User: The target is a DUF2511 domain-containing protein from Cellulomonas sp. PSBB021: MFAAVAVLALTSCASESAPTDSISTNGKDLVAAKILEVWPLTVEEGLLECWPDQSVTFTVDDRIYAVNGRARGQLDEHADWADITDIALPGEGVNGSTLDLLDFVSYATNFC

The starting binder is a nanobody: EVQLVESGGGLVQAGGSLRLSCVASGITINNDEVAWYRQPPGNERDWVATIVGDIIEYADSVKGRFTVSRDNAKNTLYLQMNSLEPEDTATYYCWDFPPKIWGQGTLVTVSS

Predicted starting complex, target first:
């Protein structure tokens, strides 16, 4: 047994290998391109990443946010991940619409 | 009060089928992101399936056997589970965003 807790192969749970794709994502650019109507997050930009298990994450200043259901299902296994809904602009019938976040989630999911 | 209530769980033999329901009250889930998760006894919560917009995704372990659907007239999310295996034994939870809430869970036990 290689010092199993230190063996990189053992530390690379399937979902933590390397992203298969990534894109720098700026809200103003997505709105200008009419991909989104409104930017739904409290932060302006981040790194959208697709993982081999098709989890989708959005990273802002070293904070990793789970975007799709597959990624959200791994929050218990990733103490350093948070839910993207934690940085959604206020919704529920006020100026910031949670429906706009769902459009971002759909866009991000289709990125994979 | 806003809540999600799951029902339809029970004891079923391997190879059998069950249909779970999740009825929302105090909110409308028609255009929300909705999902099913499950927690096997003594284990972490696992993602099962998500509906967001026109996208439906399934965990690899259930794809082809489970079908998620939504009946907007009844404000209800469904999970049809076919070809059940002992590994499907878990408490099943529905989840809705917005406002990001969990149901109380319904236990499914699959015996061999």
């Amino acid at each position: 047994m290689f010092a199993a807790v230190a063996v990189l192969a053992l530390t690379s749970c399937a979902s933590e290998s390397a992203p298969t794709d990534s894109i720098s994502t700026n809200g103003k650019d997505l709105v200008a391109a009419k991909i989104l109507e409104v930017w739904p997050l409290t932060v302006e930009e981040g790194l959208l990443e697709c993982w081999p298990d098709q989890s989708v994450t959005f990273t802002v200043d070293d904070r990793i946010y789970a975007v799709n259901g597959r990624a959200r299902g791994q929050l218990d296994e990733h103490a350093d991940w948070a839910d993207i809904t934690d940085i959604a602009l206020p919704g529920e019938g006020v100026n910031g619409s949670t429906l706009d976040l769902l459009d971002f989630v759909s866009y991000a999911t289709n990125f994979c | 009060e806003v809540q999600l209530v799951e029902s339809g769980g029970g004891l079923v033999q391997a190879g059998g089928s069950l249909r779970l329901s999740c009825v929302a009250s105090g909110i409308t889930i028609n255009n929300d992101e909705v999902a099913w998760y499950r927690q096997p006894p003594g284990n972490e919560r696992d993602w099962v399936a998500t509906i967001v917009g026109d996208i439906i995704e399934y965990a690899d372990s259930v794809k082809g056997r489970f079908t998620v659907s939504r009946d907007n007239a009844k404000n209800t999310l469904y999970l049809q589970m076919n070809s059940l295996e002992p590994e499907d034994t878990a408490t099943y939870y529905c989840w809705d965003f917005p406002p990001k809430i969990w149901g109380q869970g319904t236990l499914v036990t699959v015996s061999s």

Where do they meet?

Expert: Mainly on the target's helices around Arg72 and Leu102, with each chain numbered sequentially. The binder's Glu33 forms a salt bridge with target Arg72, and its framework Trp47 lies against Gly69 and Arg70. In CDR2, Val52 and Ile55 cover target Val105, Ser106 and Thr109, while Phe97 in CDR3 rests on target Thr85, Thr98, Leu101 and Leu102. All structures and outcomes here are computed, not measured.

User: What does D32H in CDR1 do?

Expert: Predicted binding is much stronger, and this variant becomes the running best. Asp32 only grazes target Leu102, whereas histidine brushes Val94, Leu99 and Leu102. Such light contacts hardly explain the gain, though removing a charge beside a hydrophobic patch may help.

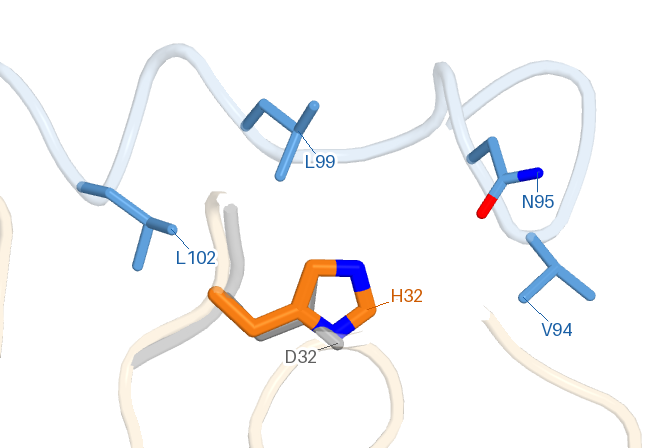
D32H beside target Val94, Leu99 and Leu102, with the old side chain gray, the new one orange and target residues blue. In every panel, a dashed line is a polar contact in that particular model; some don't hold up in repeat predictions, and the text doesn't count them.

User: How about adding T28I and E57Y?

Expert: Predicted affinity is far lower. In the running best, Thr28 in CDR1 has no lasting contact, and Glu57 in CDR2 hydrogen-bonds to target Asn68. The variant cannot be placed reliably, so contacts cannot show which mutation is responsible.

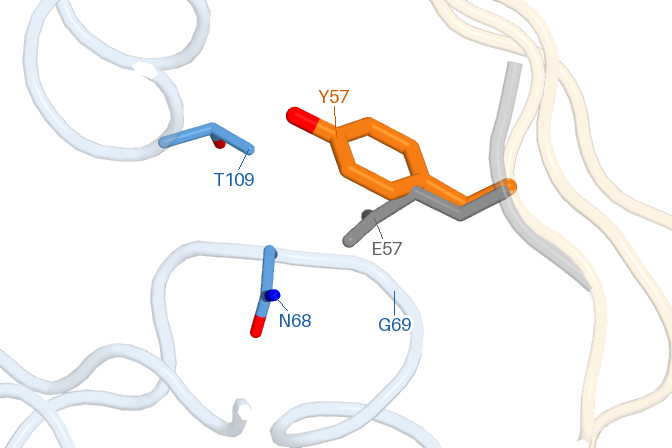
E57Y laid onto the earlier pose, near target Asn68, Gly69 and Thr109.

User: And G53R with I55V, both in CDR2?

Expert: Predicted binding is stronger, so both join D32H in the running best. Gly53 scarcely reaches target Ser106. Arginine lies against Leu102 and Ser106, hydrogen-bonds to the Leu99 backbone and forms a salt bridge with Asp103. Binder Val55 keeps isoleucine's contacts with target Ser106 and Thr109. Arginine's long stem and positive tip plausibly suit a leucine next to an acid, though the two mutations are not separated.

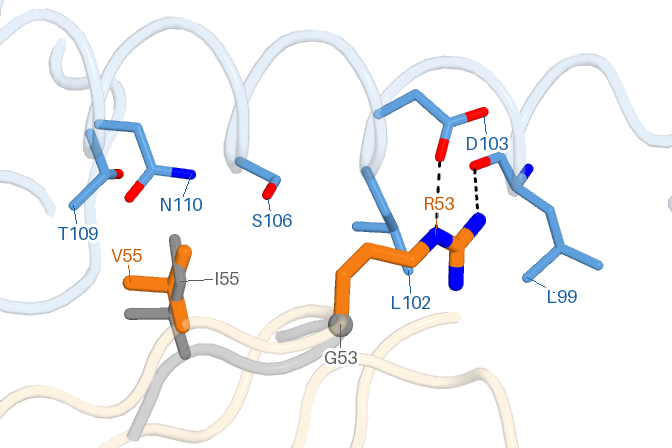
G53R and I55V with target Leu99, Leu102, Asp103, Ser106 and Thr109.

User: What about V52I next door?

Expert: It gives lower predicted affinity. Either side chain sits against target Leu102 and Val105, so the added methyl group finds no new partner and may crowd the helix.

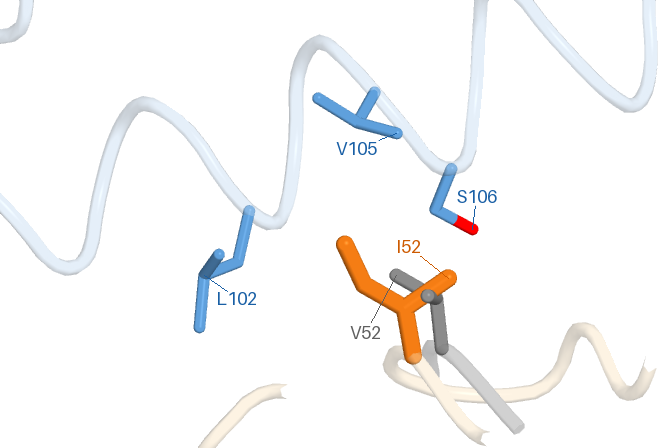
V52I with target Leu102, Val105 and Ser106.

User: What happens with P98S in CDR3?

Expert: Binding is predicted to be weaker. Proline rests on target Thr98 and Leu99, while serine only skims Thr98. The binder's neighboring Phe97 also loses target Thr85 and Thr98 and picks up Arg72, suggesting that the rigid proline helps position the loop.

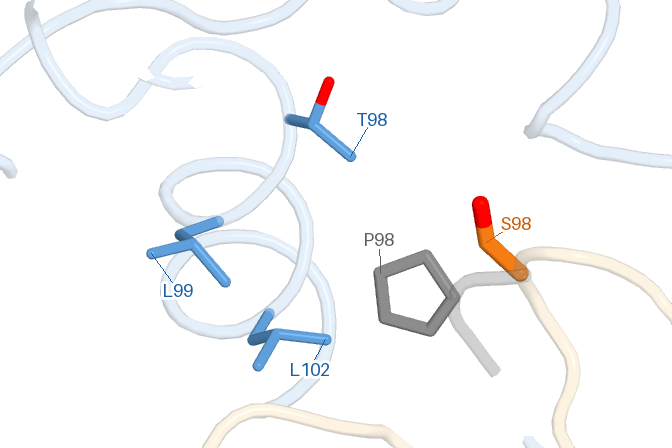
P98S with target Thr98, Leu99 and Leu102.

User: And T50R in CDR2?

Expert: Predicted binding is far weaker. Thr50 lightly touches target Gly69, and the variant has no dependable pose. Arginine may be too long for this spot, or repelled by the target's nearby Arg72.

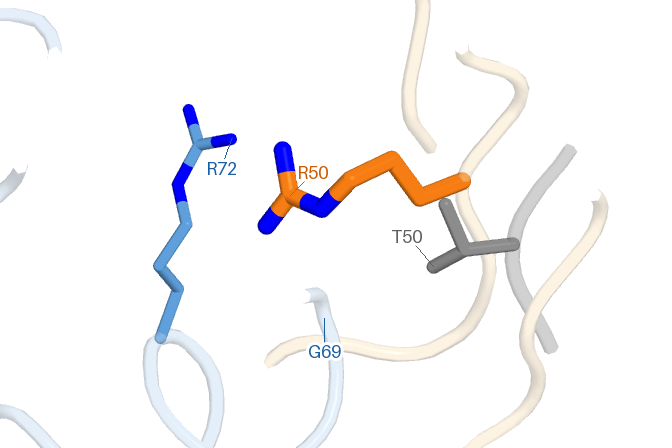
T50R with target Gly69 and Arg72.

User: How do R53E and F97I fare together?

Expert: Much lower affinity is predicted. Glu53 still touches target Leu102 and hydrogen-bonds to Ser106, but it faces Asp103 with a like charge where arginine makes a salt bridge. Ile97 contacts target Arg72 instead of phenylalanine's threonine and leucine patch. Repulsion and lost packing could both contribute.

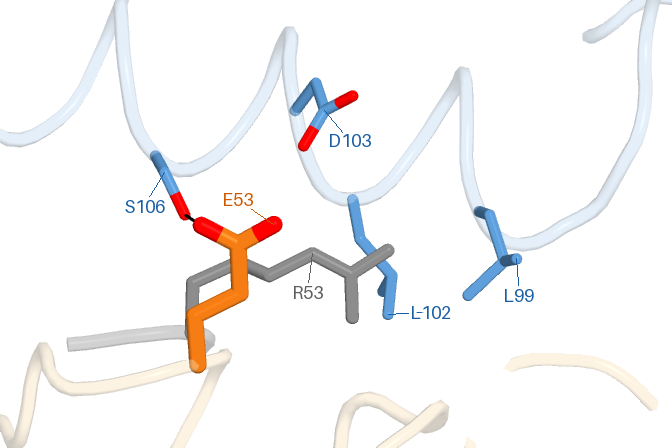
R53E with target Leu99, Leu102, Asp103 and Ser106.

User: What about V34I, A59I and F97V, one in each CDR?

Expert: This variant has far weaker predicted binding, and its pose shifts. Binder position 34 makes no stable contact either way, and position 59 trades a glancing touch on target Arg70 for one on Gln54. Val97 leaves phenylalanine's patch for target Gly69 and Arg72. The small side chain may fail to anchor the old pose, but its effect is not isolated.

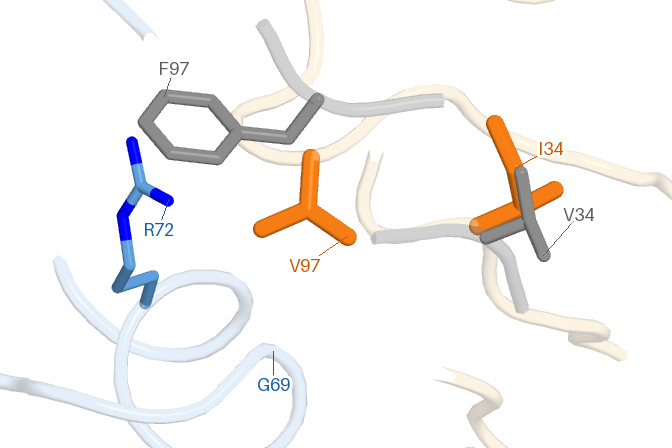
F97V and V34I with target Gly69 and Arg72, the old binder laid onto the new pose.

User: And E33S with V52L?

Expert: Predicted affinity is much lower, and no trustworthy pose emerges. Serine cannot reproduce Glu33's salt bridge to target Arg72, and leucine may fit target Leu102 and Val105 less well than valine. Either could matter.

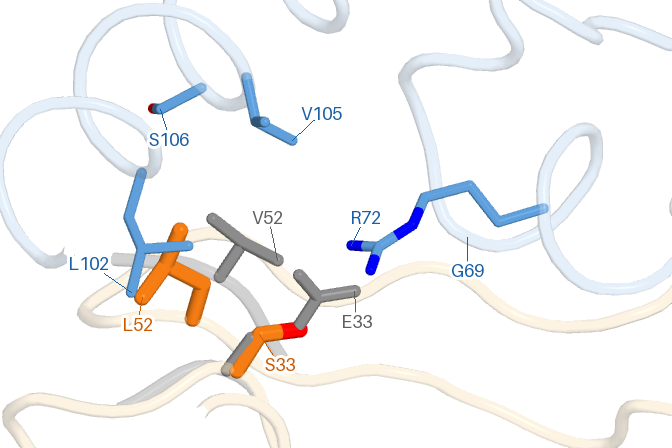
E33S and V52L laid onto the earlier pose, with target Arg72, Leu102 and Val105.

User: What does reversing a CDR3 charge with K100D do?

Expert: It makes predicted binding far weaker. In the running best, Lys100 pairs with target Asp83 while sitting near the positive Arg72. Aspartate does the opposite, pairing with Arg72 and sitting near Asp83. The pose also shifts, and binder Glu33 loses target Leu102. With both charges on the target here, reversal seems to exchange one repulsion for another.

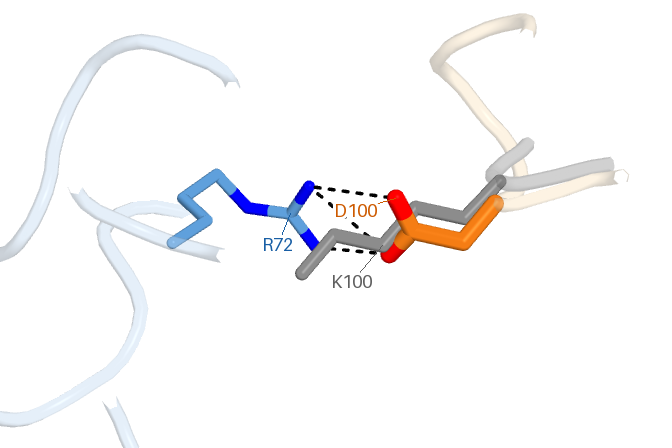
K100D with target Arg72, the old binder laid onto the new pose.

User: How about P98F?

Expert: Predicted affinity is lower. Phenylalanine meets target Ser97 instead of Thr98 and Leu99, and binder Phe97 loses target Thr98 and Leu102. As with serine, replacing the proline appears to unsettle its neighbor.

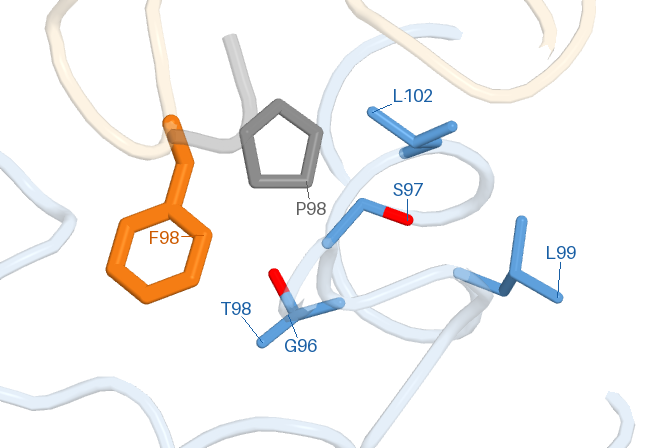
P98F with target Ser97, Thr98, Leu99 and Leu102.

User: What comes of V52I, R53G and P98T?

Expert: Much weaker binding is predicted, with too uncertain a pose to read new contacts. Glycine gives up arginine's salt bridge to target Asp103, V52I is already unfavorable alone, and the proline lying on target Thr98 and Leu99 is gone. Their shares are unknown.

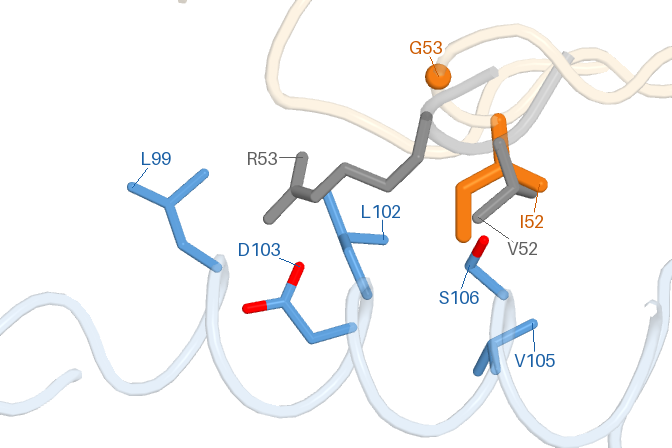
V52I and R53G with target Leu99, Leu102, Asp103 and Val105.

User: And V52Y, V55H and P98H?

Expert: Affinity is predicted to be lower. Tyr52 and His55 keep the valines' contacts and add hydrogen bonds to target Thr109 and Asn110, respectively. His98 moves from proline's partners to target Thr85. Meanwhile, binder Arg53 loses its hold on target Ser106 and the Leu99 backbone, so the larger residues may gain contacts at the expense of more useful ones.

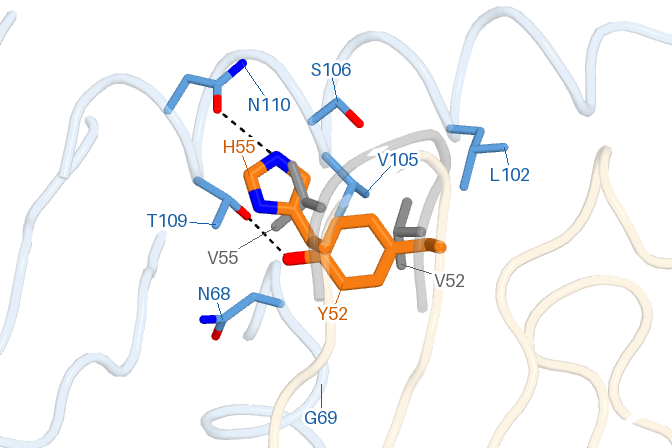
V52Y and V55H with target Leu102, Val105, Ser106, Thr109 and Asn110.

User: What if V52Y comes with Y58F and P98S?

Expert: Predicted binding is far weaker, and the binder has no convincing placement. Its Tyr58 bonds to target Arg70 through the backbone, which phenylalanine could also do. Bulk at position 52 and P98S, unfavorable alone, are plausible causes that contacts cannot confirm.

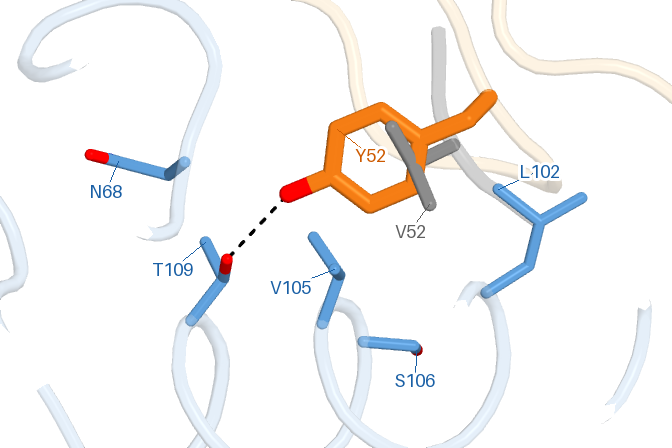
V52Y with target Asn68, Leu102, Val105 and Thr109.

User: How about the aromatic set R53Y, V55Y and F97W?

Expert: The set has much lower predicted affinity. Tyr53 hydrogen-bonds to target Asp103 in place of the salt bridge, Tyr55 trades target Ser106 for Asn110, and Trp97 covers the same patch as phenylalanine. Binder Glu33 and Val52 both lose target Leu102, so the bigger rings may hold their neighbors away.

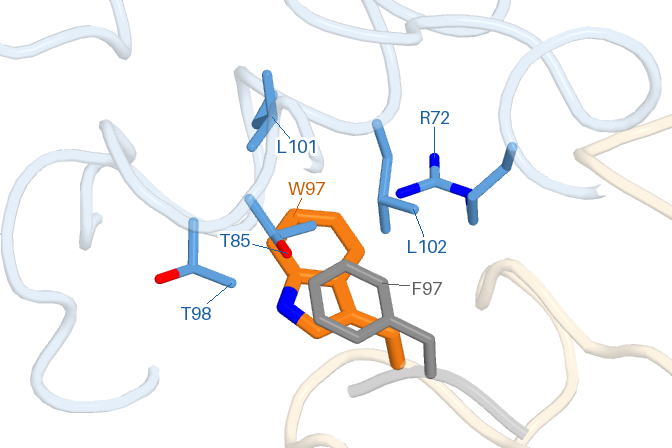
F97W with target Thr85, Thr98, Leu101 and Leu102.

User: And N31L with V55A?

Expert: Predicted affinity is essentially unchanged, so the running best stays. In CDR1, Asn31 lies against target Leu99, whereas leucine only grazes Leu99 and Leu102. Ala55 keeps target Thr109 but loses Ser106. These contacts may matter little, or the mutations may offset each other.

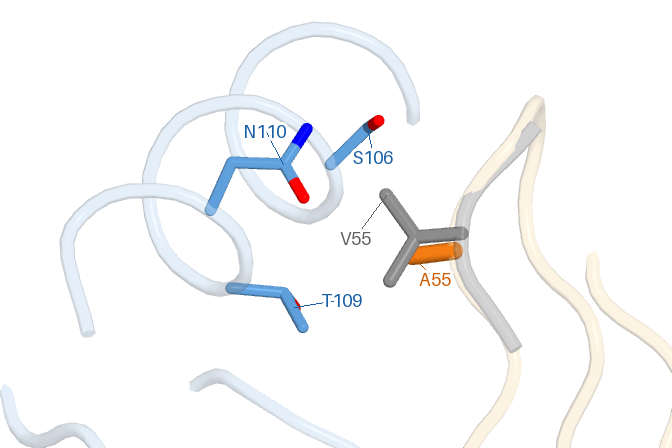
V55A with target Ser106, Thr109 and Asn110.

User: What do E57Y, F97V and P98T do?

Expert: Predicted binding is stronger, making this the running best. The pose shifts. Tyr57 keeps glutamate's contacts with target Asn68, Gly69 and Thr109, and also lies against Arg70 and hydrogen-bonds to its backbone. Val97 leaves phenylalanine's patch for target Gly69 and Arg72. The binder's new Thr98 gives up proline's packing and hydrogen-bonds to target Arg72, which loses its salt bridge with binder Glu33.

Each mutation also appears in a variant with far weaker predicted binding, so they may depend on one another or on the surrounding sequence. None can be credited alone.

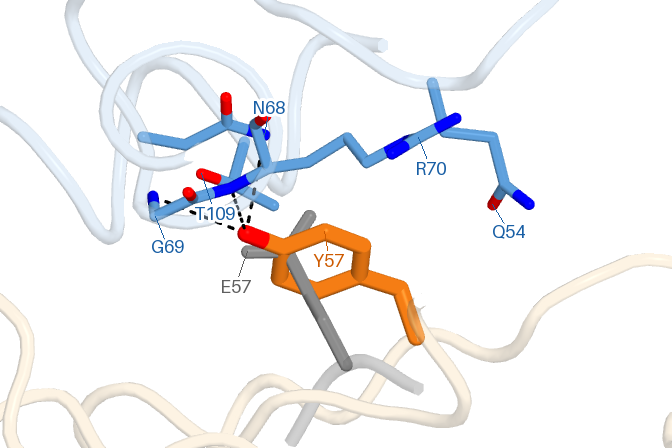
E57Y with target Gln54, Asn68, Gly69, Arg70 and Thr109.

User: Which design is best overall?

Expert: The one carrying D32H, G53R, I55V, E57Y, F97V and P98T, with a confidently modelled interface and far higher predicted affinity than the start: EVQLVESGGGLVQAGGSLRLSCVASGITINNHEVAWYRQPPGNERDWVATIVRDVIYYADSVKGRFTVSRDNAKNTLYLQMNSLEPEDTATYYCWDVTPKIWGQGTLVTVSS

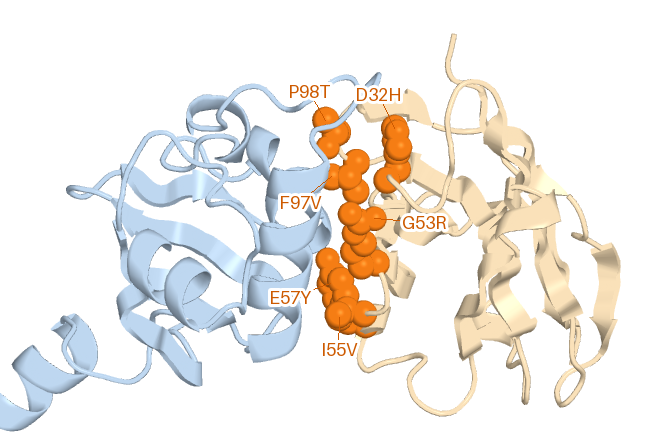
The final complex, with the target pale blue, the binder pale orange and side chains that differ from the start as orange spheres.

User: What does this target want from a binder?

Expert: The predictions favor histidine over aspartate at binder position 32, and a CDR2 fitted to the target's Leu102 helix. That means a compact valine at 52, an arginine at 53 to reach target Asp103, and a modest side chain at 55. Lysine at 100, paired with target Asp83, is much preferred to aspartate.

The favored CDR3 depends on the pose. In the earlier one, binder Phe97 and Pro98 cover the target's threonine and leucine patch. In the best design, binder Val97 and Thr98 engage target Arg72, while binder Tyr57 spans target Asn68 to Arg70. These three are favored as a set, since similar pose shifts in other variants come with far weaker predicted binding.

The predictions argue against extra bulk at binder position 52, arginine at 50, swapping Pro98 alone for serine or phenylalanine, and probably an acid facing target Asp103.